# Reading an antibody interface on FlhE

Our target was the flagellar protein FlhE from Enterobacterales: MKRLMFMGLLLTLPLAVNATGGSWSADSTGATLSHKGVSVSSRTLNPPVAIPAGAVIQDVVWRYQLLNPAPAGLAVQLCSPNRCFWLDSANGQSAALQGESAAVPLTMSLHIPGKGVVYPPVRVVSQQVIVNYR

We began with this antibody Fv: VH: QVQLVQSGAEVKKPGSSVKVSCKASGGSFNNLLISWVRQAPGQGLEYLGEVDLLVDKKNYNKKFKGRVTITADKSTSTAYMELSSLRSEDTAVYYCARYSENIELGAFSLAYWGQGTMVTVSS VL: DVVMTQSPLSLPVTLGQPASISCRSSQSYVDPAGDTELNWFQQRPGQSPRRLIYKVSNRASGVPDRFSGSGSGTDFTLKISRVEAEDVGVYYCMQDDEDSLTFGQGTKLEIK

Computed backbone of the complex, before any changes:
Amino acid sequence: MKRLMFMGLLLTLPLAVNATGGSWSADSTGATLSHKGVSVSSRTLNPPVAIPAGAVIQDVVWRYQLLNPAPAGLAVQLCSPNRCFWLDSANGQSAALQGESAAVPLTMSLHIPGKGVVYPPVRVVSQQVIVNYR
Amino acid sequence: QVQLVQSGAEVKKPGSSVKVSCKASGGSFNNLLISWVRQAPGQGLEYLGEVDLLVDKKNYNKKFKGRVTITADKSTSTAYMELSSLRSEDTAVYYCARYSENIELGAFSLAYWGQGTMVTVSS
Amino acid sequence: DVVMTQSPLSLPVTLGQPASISCRSSQSYVDPAGDTELNWFQQRPGQSPRRLIYKVSNRASGVPDRFSGSGSGTDFTLKISRVEAEDVGVYYCMQDDEDSLTFGQGTKLEIK
């Protein structure tokens, strides 16, 4: 009885993929921004495994954490090589990169408009993406 | 290597307007602030304003607010400066300039300058 | 409003001799990280300005070590240890605050 109930619950979980797609995730430390008027990009967030040729992004889930509270005017983008979109919060999900190759790295970029020093610097202490593809 | 190439010299009549272009090439396009500075013949350097290419945010020298319009086209990496209601005292070389990036220190003052565009206002 | 005052405005120098240019700000600007945003530019005849010194004393890439900057508060100095023929031109100090850029009047360096 306990095995069937646990198997039934696990079988009802949406862990089973009902399409030929997949997903990948990557995480790292992110960029540091110390001046206004520039855009700084993170190291690449790379697929950790080979991705099927022709696979395309369906959506991306992201999360980042700053060392200090975000200063006014901080703009954050998540980018494939060909397209960027604005992140409206420190975590979320978007189809904005839909149709881009799923086999390419992503970067996260920071910007504050204007000029002058940002102090303390904006530090992304962690960043993560989950790329869902088909 | 960062390069800034400006449009050619112009001769204008008083009361007209002029639009100077500044195309950036080479280097990282992450330095998103383009500033405009002018120099009248035999005079010093004078700041006009700037534009942030990513968010299209502008800042103008109060002396020129209302006459100066600074715009950009990120797809062509080109900034524009338009000065309206031209007067003879607007005769000057107009420069675009860009902040540099230093990975360790961030961006600083006007490290890269265009070649200048002579604008002559004569009646 | 910030005013940047350079002295002298004209500086004739014998080749191989030192040169010194002063810049005074009416109001110093120190950025939030504690750095003074005082810069020096060189404009050779018929050329665009180029950056020589940033943050008071740091030489820009490609600037010979005969150029040095110093100062604090409101008083700053550009020195050329041995003037060469290619140093002819106009030298500007500039203070970068968050709202604007303010240039000094310029100092014309010429060879006697």
């Amino acid at each position: 009885m306990k095995r069937l109930m646990f198997m039934g619950l696990l079988l009802t979980l949406p862990l089973a993929v009902n399409a030929t797609g997949g997903s990948w995730s990557a995480d790292s430390t992110g960029a540091t921004l110390s001046h206004k008027g520039v855009s700084v990009s993170s190291r690449t967030l790379n697929p950790p495994v080979a991705i099927p040729a022709g696979a395309v992004i369906q959506d991306v889930v992201w999360r980042y954490q700053l060392l200090n509270p975000a200063p006014a005017g901080l703009a954050v983008q998540l980018c494939s090589p060909n397209r960027c979109f604005w992140l409206d919060s420190a975590n979320g999900q978007s189809a904005a990169l839909q149709g881009e190759s799923a086999a390419v790295p992503l970067t996260m970029s920071l910007h504050i408009p204007g000029k002058g020093v940002v102090y303390p610097p904006v530090r992304v202490v962690s960043q993560q993406v989950i790329v869902n593809y088909r | 290597q960062v390069q800034l190439v400006q449009s050619g010299a112009e001769v204008k009549k008083p009361g007209s307007s002029v639009k100077v272009s500044c195309k950036a090439s080479g280097g990282s396009f992450n330095n998103l602030l383009i500033s405009w500075v002018r120099q009248a013949p035999g005079q010093g350097l004078e700041y006009l304003g700037e534009v942030d290419l990513l968010v299209d945010k502008k800042n103008y020298n109060k002396k020129f607010k209302g006459r100066v319009t600074i715009t950009a086209d990120k797809s062509t990496s080109t900034a524009y400066m338009e000065l309206s209601s031209l007067r003879s005292e607007d005769t000057a070389v107009y420069y675009c300039a860009r902040y540099s990036e230093n990975i360790e220190l961030g961006a600083f003052s006007l490290a890269y300058w265009g070649q200048g565009t002579m604008v002559t206002v004569s009646s | 409003d910030v005013v940047m005052t350079q002295s002298p405005l004209s500086l004739p120098v014998t080749l191989g001799q030192p040169a010194s240019i002063s810049c005074r700000s009416s109001q110093s600007y120190v950025d939030p990280a504690g750095d003074t945003e005082l810069n020096w530019f060189q404009q050779r005849p018929g050329q665009s300005p180029r950056r020589l010194i940033y943050k008071v004393s740091n030489r820009a890439s490609g600037v010979p070590d005969r150029f040095s900057g110093s100062g604090s508060g409101t008083d700053f100095t550009l020195k050329i240890s041995r003037v060469e023929a290619e140093d002819v031109g106009v030298y500007y100090c500039m203070q970068d605050d968050e709202d604007s850029l303010t240039f000094g009047q310029g100092t014309k360096l010429e060879i006697k």

The site consisted mainly of two target loops, His35 to Ser39 and Pro113 to Tyr119, beside the strand residues Trp86 and His111. The first heavy-chain loop made backbone hydrogen bonds to target Gly37 and Ser39, the second lay against Trp86, His111 and Pro113, and both chains gathered around target Lys115.

Every structure and binding outcome here was computed, with no experimental measurement behind it. Numbering runs sequentially along each chain, not by an antibody scheme. Each candidate was built on the best design so far, which I call the reference.

## The second heavy-chain loop and its neighbours

The first candidate changed heavy-chain valine 55 to proline and light-chain glutamate 98 to aspartate. The valine had rested on target Trp86 and Pro113, while the glutamate's backbone hydrogen-bonded to target Lys115. In this mutant, predicted binding was greatly diminished, and no reliable bound arrangement emerged. Proline restricts the backbone and may have distorted the loop, though this pair alone could not assign blame.

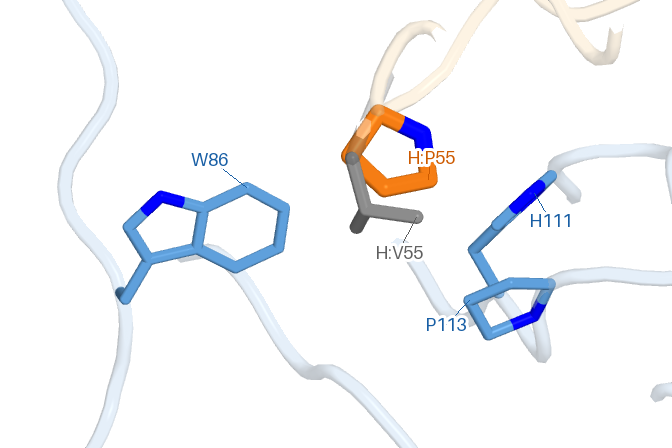
Heavy-chain valine 55 to proline beside target Trp86, His111 and Pro113, with the old side chain gray, the new one orange and target residues blue. The close-ups each come from a single predicted structure, whose polar contacts are dashed; some don't hold up in repeat predictions, and the text doesn't count them.

Next came heavy-chain aspartate 52 to tyrosine with light-chain leucine 101 to aspartate. Asp52 had hydrogen-bonded to target His111 and touched Pro113; Leu101 had leaned on target Lys115. The computed outcome was a steep decline in binding, with the antibody's placement left uncertain. A bulky ring might have crowded the histidine, or the new aspartate might have cost the lysine some nonpolar cover.

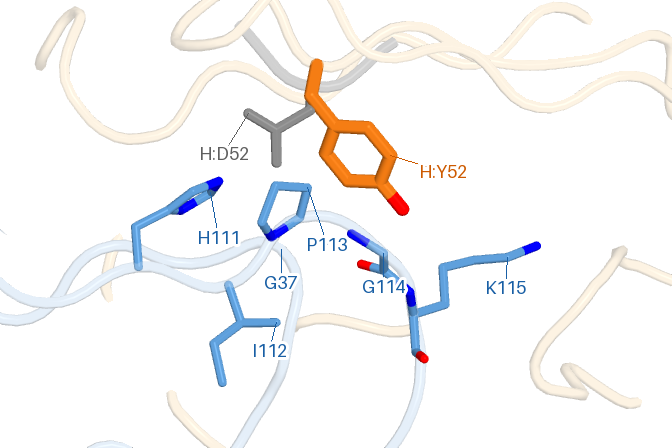
Heavy-chain aspartate 52 to tyrosine, with target Gly37 and His111 through Lys115.

Then heavy-chain asparagine 31 to histidine was paired with light-chain glutamate 98 to aspartate. The asparagine had only grazed target Gly37 and Val38, and the glutamate had its backbone bond to target Lys115. With both substitutions, the prediction was essentially no change in binding, so the reference stayed.

His31 found no lasting contact, while light-chain Pro32 came against target Tyr119. Asp98 kept the hydrogen bond, reasonably enough for a bond made by the backbone. That tolerance made proline the likelier culprit in the first candidate.

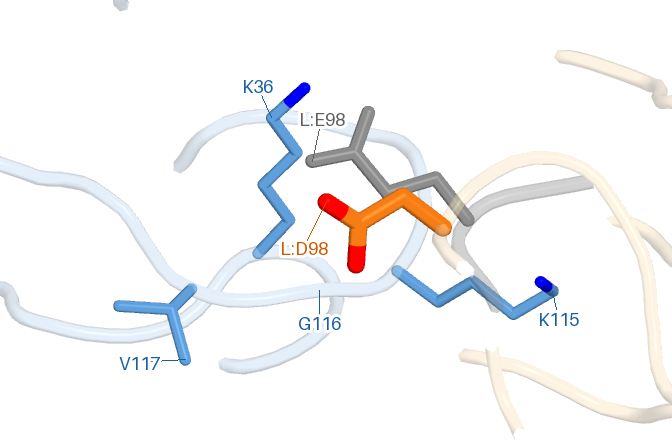
Light-chain glutamate 98 to aspartate near target Lys36, Lys115, Gly116 and Val117.

Heavy-chain lysine 57 to tyrosine came alone, replacing a side chain that lay against target Pro113. This variant outperformed the reference in predicted binding and took its place.

The tyrosine covered both target Pro113 and Gly114. Elsewhere, heavy-chain Val55 reached target His111, heavy-chain Phe108 reached target Val38, and light-chain Glu98 settled against target Lys115. A flat aromatic ring probably suited the proline and the exposed glycine backbone better than a flexible, charged lysine did.

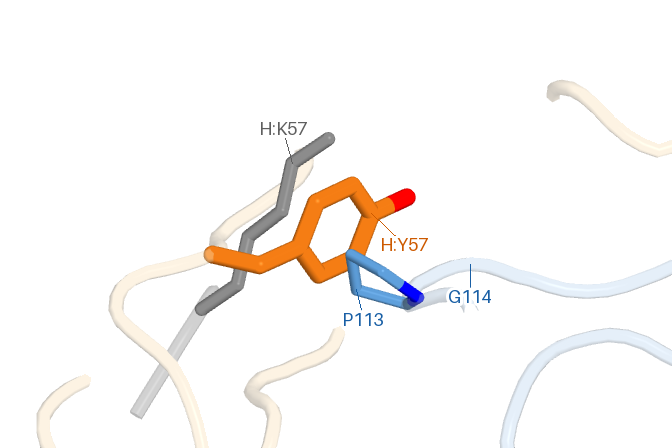
Heavy-chain lysine 57 to tyrosine beside target Pro113 and Gly114.

## Around target Lys115 and Trp86

With Tyr57 carried forward, a candidate changed heavy-chain leucine 32 to aspartate and heavy-chain glutamate 50 to aspartate. The leucine had touched target Ser39 and His111 and shared a backbone hydrogen bond with Gly37. The glutamate had formed a salt bridge with target Lys115. Modelled in the complex, the variant seemed about the same as a binder and was not kept.

Asp32 instead touched target Val38 and bonded to the Ser39 backbone. Asp50 kept the salt bridge, and target Lys115 gained a hydrogen bond from heavy-chain Tyr47 while losing one from light-chain Glu98. These trades may have roughly cancelled.

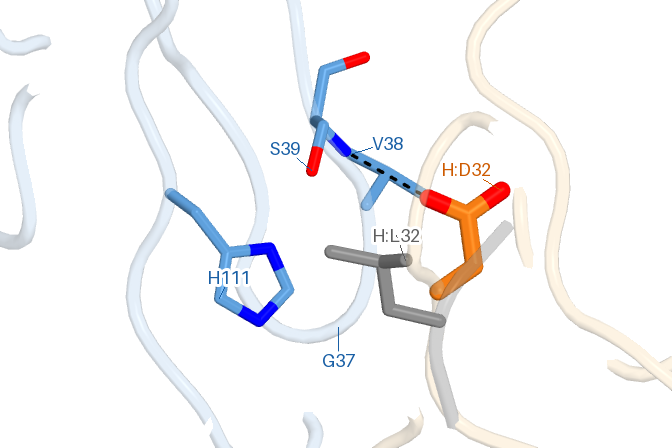
Heavy-chain leucine 32 to aspartate, with target Gly37, Val38, Ser39 and His111.

Consider now heavy-chain valine 55 to phenylalanine with light-chain serine 100 to threonine. The valine had sat against target Trp86, His111 and Pro113, and the serine had scarcely reached target Lys115. The mutant's predicted binding was sharply diminished.

Phe55 kept those neighbours and added target Ala75, and light-chain Asp96 gained a salt bridge to target Lys115. However, heavy-chain Asp52 lost its packing against target His111 and Pro113, as did heavy-chain Tyr99 against Lys115. Perhaps the larger ring gained its own contacts by displacing others.

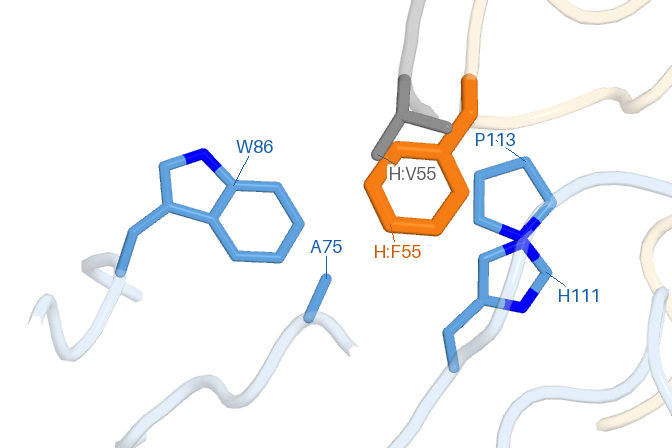
Heavy-chain valine 55 to phenylalanine among target Ala75, Trp86, His111 and Pro113.

Another candidate combined heavy-chain leucine 54 to aspartate with light-chain glutamate 98 to aspartate. The leucine had covered target Trp86 and His111. By now the glutamate lay along target Lys115 and Gly116, bonding to that lysine and to the Val117 backbone. The outcome was a large decline in expected binding, without a dependable pose. Putting a charge against tryptophan was the likelier problem, although shortening Glu98 could also have mattered in this reference.

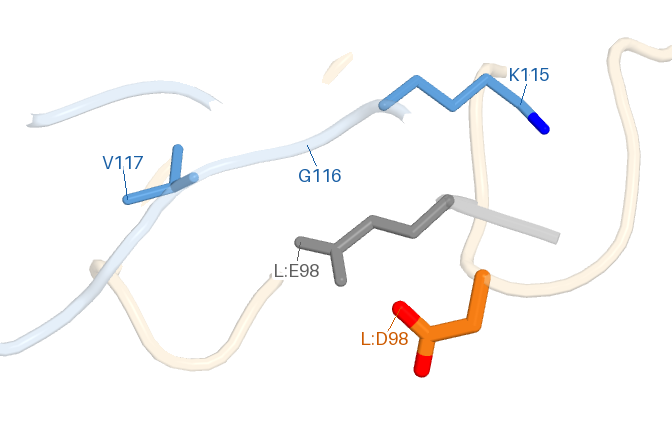
Light-chain glutamate 98 to aspartate, laid onto the reference pose, with target Lys115, Gly116 and Val117.

Heavy-chain glutamate 50 to aspartate then returned, alongside light-chain alanine 33 to leucine. The glutamate still bridged to target Lys115, and the alanine touched target Val117. Taking on both gave an improvement in predicted binding, and this became the reference.

Light-chain Leu33 spanned target Val117 and Tyr119, plausibly covering more of that hydrophobic patch. Asp50 retained the salt bridge, and again the lysine exchanged its hydrogen bond with light-chain Glu98 for one with heavy-chain Tyr47. The shorter acid may have allowed that rearrangement, but neither substitution was tested alone.

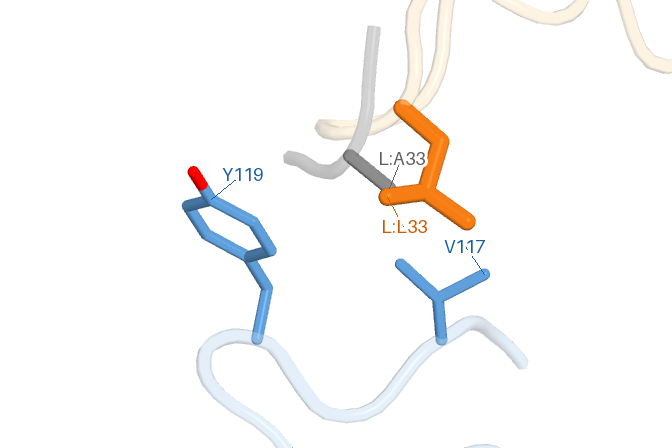
Light-chain alanine 33 to leucine beside target Val117 and Tyr119.

## Along target His111, Pro113 and Gly114

Heavy-chain aspartate 52 to tyrosine was now tried by itself. The aspartate still hydrogen-bonded to target His111 and nestled against it and Pro113. In predicted binding, the variant fell far short of the reference, and no convincing complex formed. Here the substitution was isolated, suggesting that this spot needed a small polar side chain and had little room for a ring.

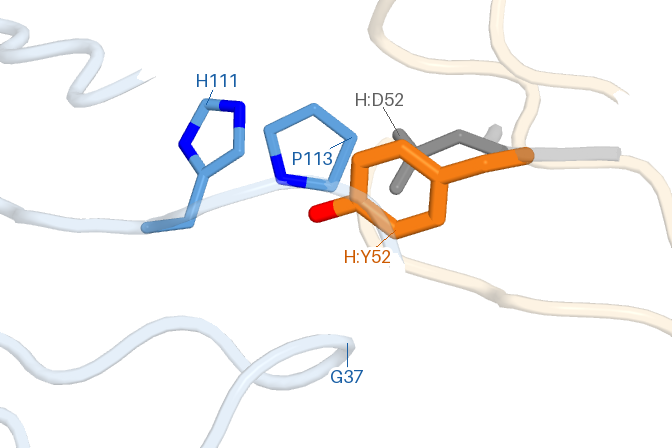
Heavy-chain aspartate 52 to tyrosine near target Gly37, His111 and Pro113.

The following candidate changed heavy-chain aspartate 52 to leucine and heavy-chain tyrosine 57 to leucine. These had been, respectively, the partner of target His111 and the ring over target Pro113 and Gly114. As modelled, it seemed a much weaker binder, with no trustworthy pose to inspect. Leucine could supply neither the side-chain hydrogen bond nor the flat face, and either loss might have contributed.

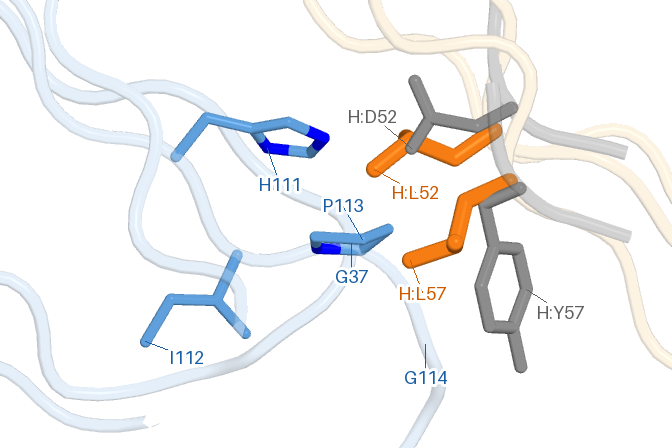
Heavy-chain aspartate 52 to leucine and tyrosine 57 to leucine, laid onto the reference pose, with target Gly37 and His111 through Gly114.

Then came heavy-chain tyrosine 57 to arginine with light-chain proline 32 to leucine. The tyrosine had covered target Pro113 and Gly114, and the proline had met target Tyr119. This mutant's computed binding was heavily reduced.

Light-chain Leu32 still met Tyr119, but Arg57 reached only Pro113, like the original lysine. Contacts shifted around the third heavy-chain loop, and heavy-chain Tyr47 lost its bond to target Lys115. This fitted a preference for a ring at position 57, although removing the proline could also have loosened its loop.

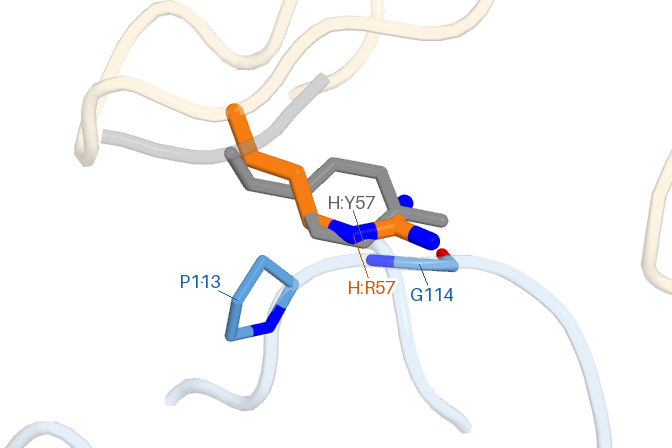
Heavy-chain tyrosine 57 to arginine beside target Pro113 and Gly114.

## Between target Gly37 and Lys115

Heavy-chain asparagine 31 to threonine was combined with light-chain serine 100 to threonine. The asparagine had brushed target Gly37 and Val38, and the serine had brushed target Lys115. The predicted outcome was an improvement in binding, and both entered the reference.

Both threonines stayed at the fringe. The backbone of light-chain Asp99 gained a hydrogen bond to target Lys115, while heavy-chain Leu32 lost its packing against target Ser39. The threonines' own contacts did not explain the gain; a change in loop shape was one possibility. Thr100's presence here also pointed toward Phe55 as the trouble in their earlier pairing.

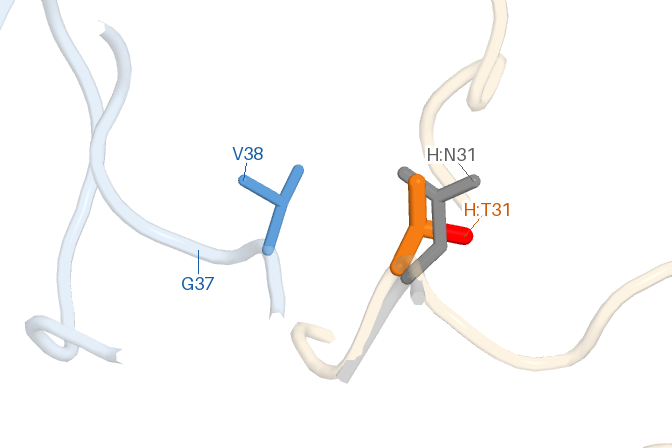
Heavy-chain asparagine 31 to threonine near target Gly37 and Val38.

Now take heavy-chain valine 55 to leucine with heavy-chain tyrosine 99 to glutamine. The valine had contacted target Trp86, His111 and Pro113, and the tyrosine had flanked target Lys115. With these substitutions, the result was a major loss of predicted binding.

Leu55 kept the same partners, whereas Gln99 left the lysine and only skimmed target Lys36, Gly37 and Gly114. Losing the aromatic wall beside Lys115 was a plausible cause, though extra bulk at position 55 could not be excluded.

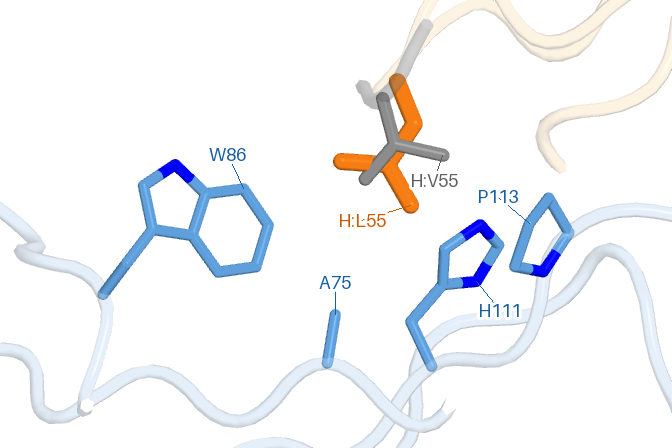
Heavy-chain valine 55 to leucine among target Ala75, Trp86, His111 and Pro113.

Another candidate changed heavy-chain leucine 33 to histidine and light-chain aspartate 99 to lysine. Both had engaged target Lys115, the leucine by packing and the aspartate through its backbone. The variant underperformed the reference by a wide margin in predicted binding.

His33 touched target Gly37, Gly114 and Lys115 and bonded to the Gly114 backbone, but light-chain Lys99 lost the hydrogen bond to Lys115. Repulsion between the lysines, or the cost of burying a polar histidine, may have outweighed the added contacts.

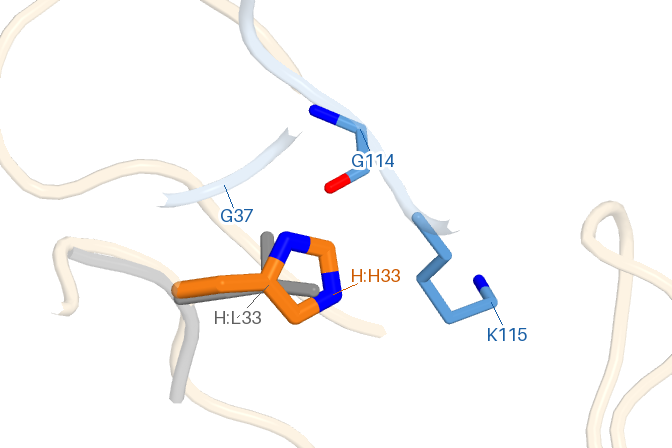
Heavy-chain leucine 33 to histidine, with target Gly37, Gly114 and Lys115.

## The whole interface

The best design overall was this: VH: QVQLVQSGAEVKKPGSSVKVSCKASGGSFNTLLISWVRQAPGQGLEYLGDVDLLVDYKNYNKKFKGRVTITADKSTSTAYMELSSLRSEDTAVYYCARYSENIELGAFSLAYWGQGTMVTVSS VL: DVVMTQSPLSLPVTLGQPASISCRSSQSYVDPLGDTELNWFQQRPGQSPRRLIYKVSNRASGVPDRFSGSGSGTDFTLKISRVEAEDVGVYYCMQDDEDTLTFGQGTKLEIK

It carried heavy-chain Thr31, Asp50 and Tyr57, with light-chain Leu33 and Thr100. It was predicted to bind far better than the starting design, through a confidently modelled interface.

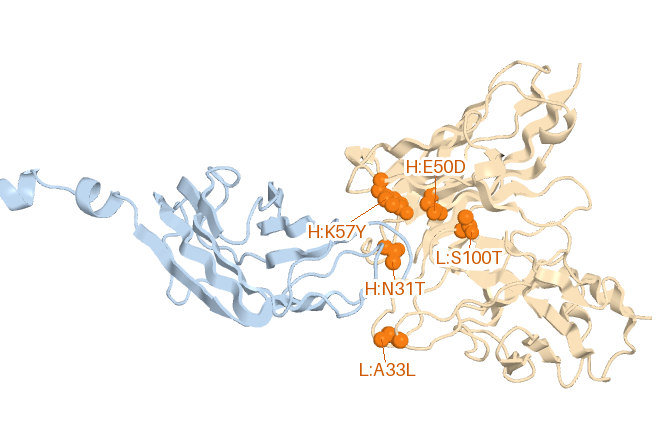
The final complex, with the target pale blue, the binder pale orange and side chains that differ from the start as orange spheres.

So what did this target want? The predictions favored surrounding target Lys115 with an acid at heavy-chain 50, hydrogen bonds from heavy-chain Tyr47 and the light-chain Asp99 backbone, and packing from heavy-chain Leu33 and Tyr99 and light-chain Glu98 and Leu101.

Across target Trp86, His111, Pro113 and Gly114, they favored a heavy chain with a small hydrogen-bonding Asp52, nonpolar Leu54, compact Val55 and aromatic Tyr57. At the edges, the preferred design held target Gly37 and Ser39 through heavy-chain backbone bonds and covered target Val117 and Tyr119 with light-chain Leu33.

The clearest thing to avoid was tyrosine at heavy-chain 52. More tentatively, since they came in pairs, the predictions disfavored charge at heavy-chain 54, proline or added bulk at 55, losing the rings at heavy-chain 57 and 99, and a positive charge beside target Lys115.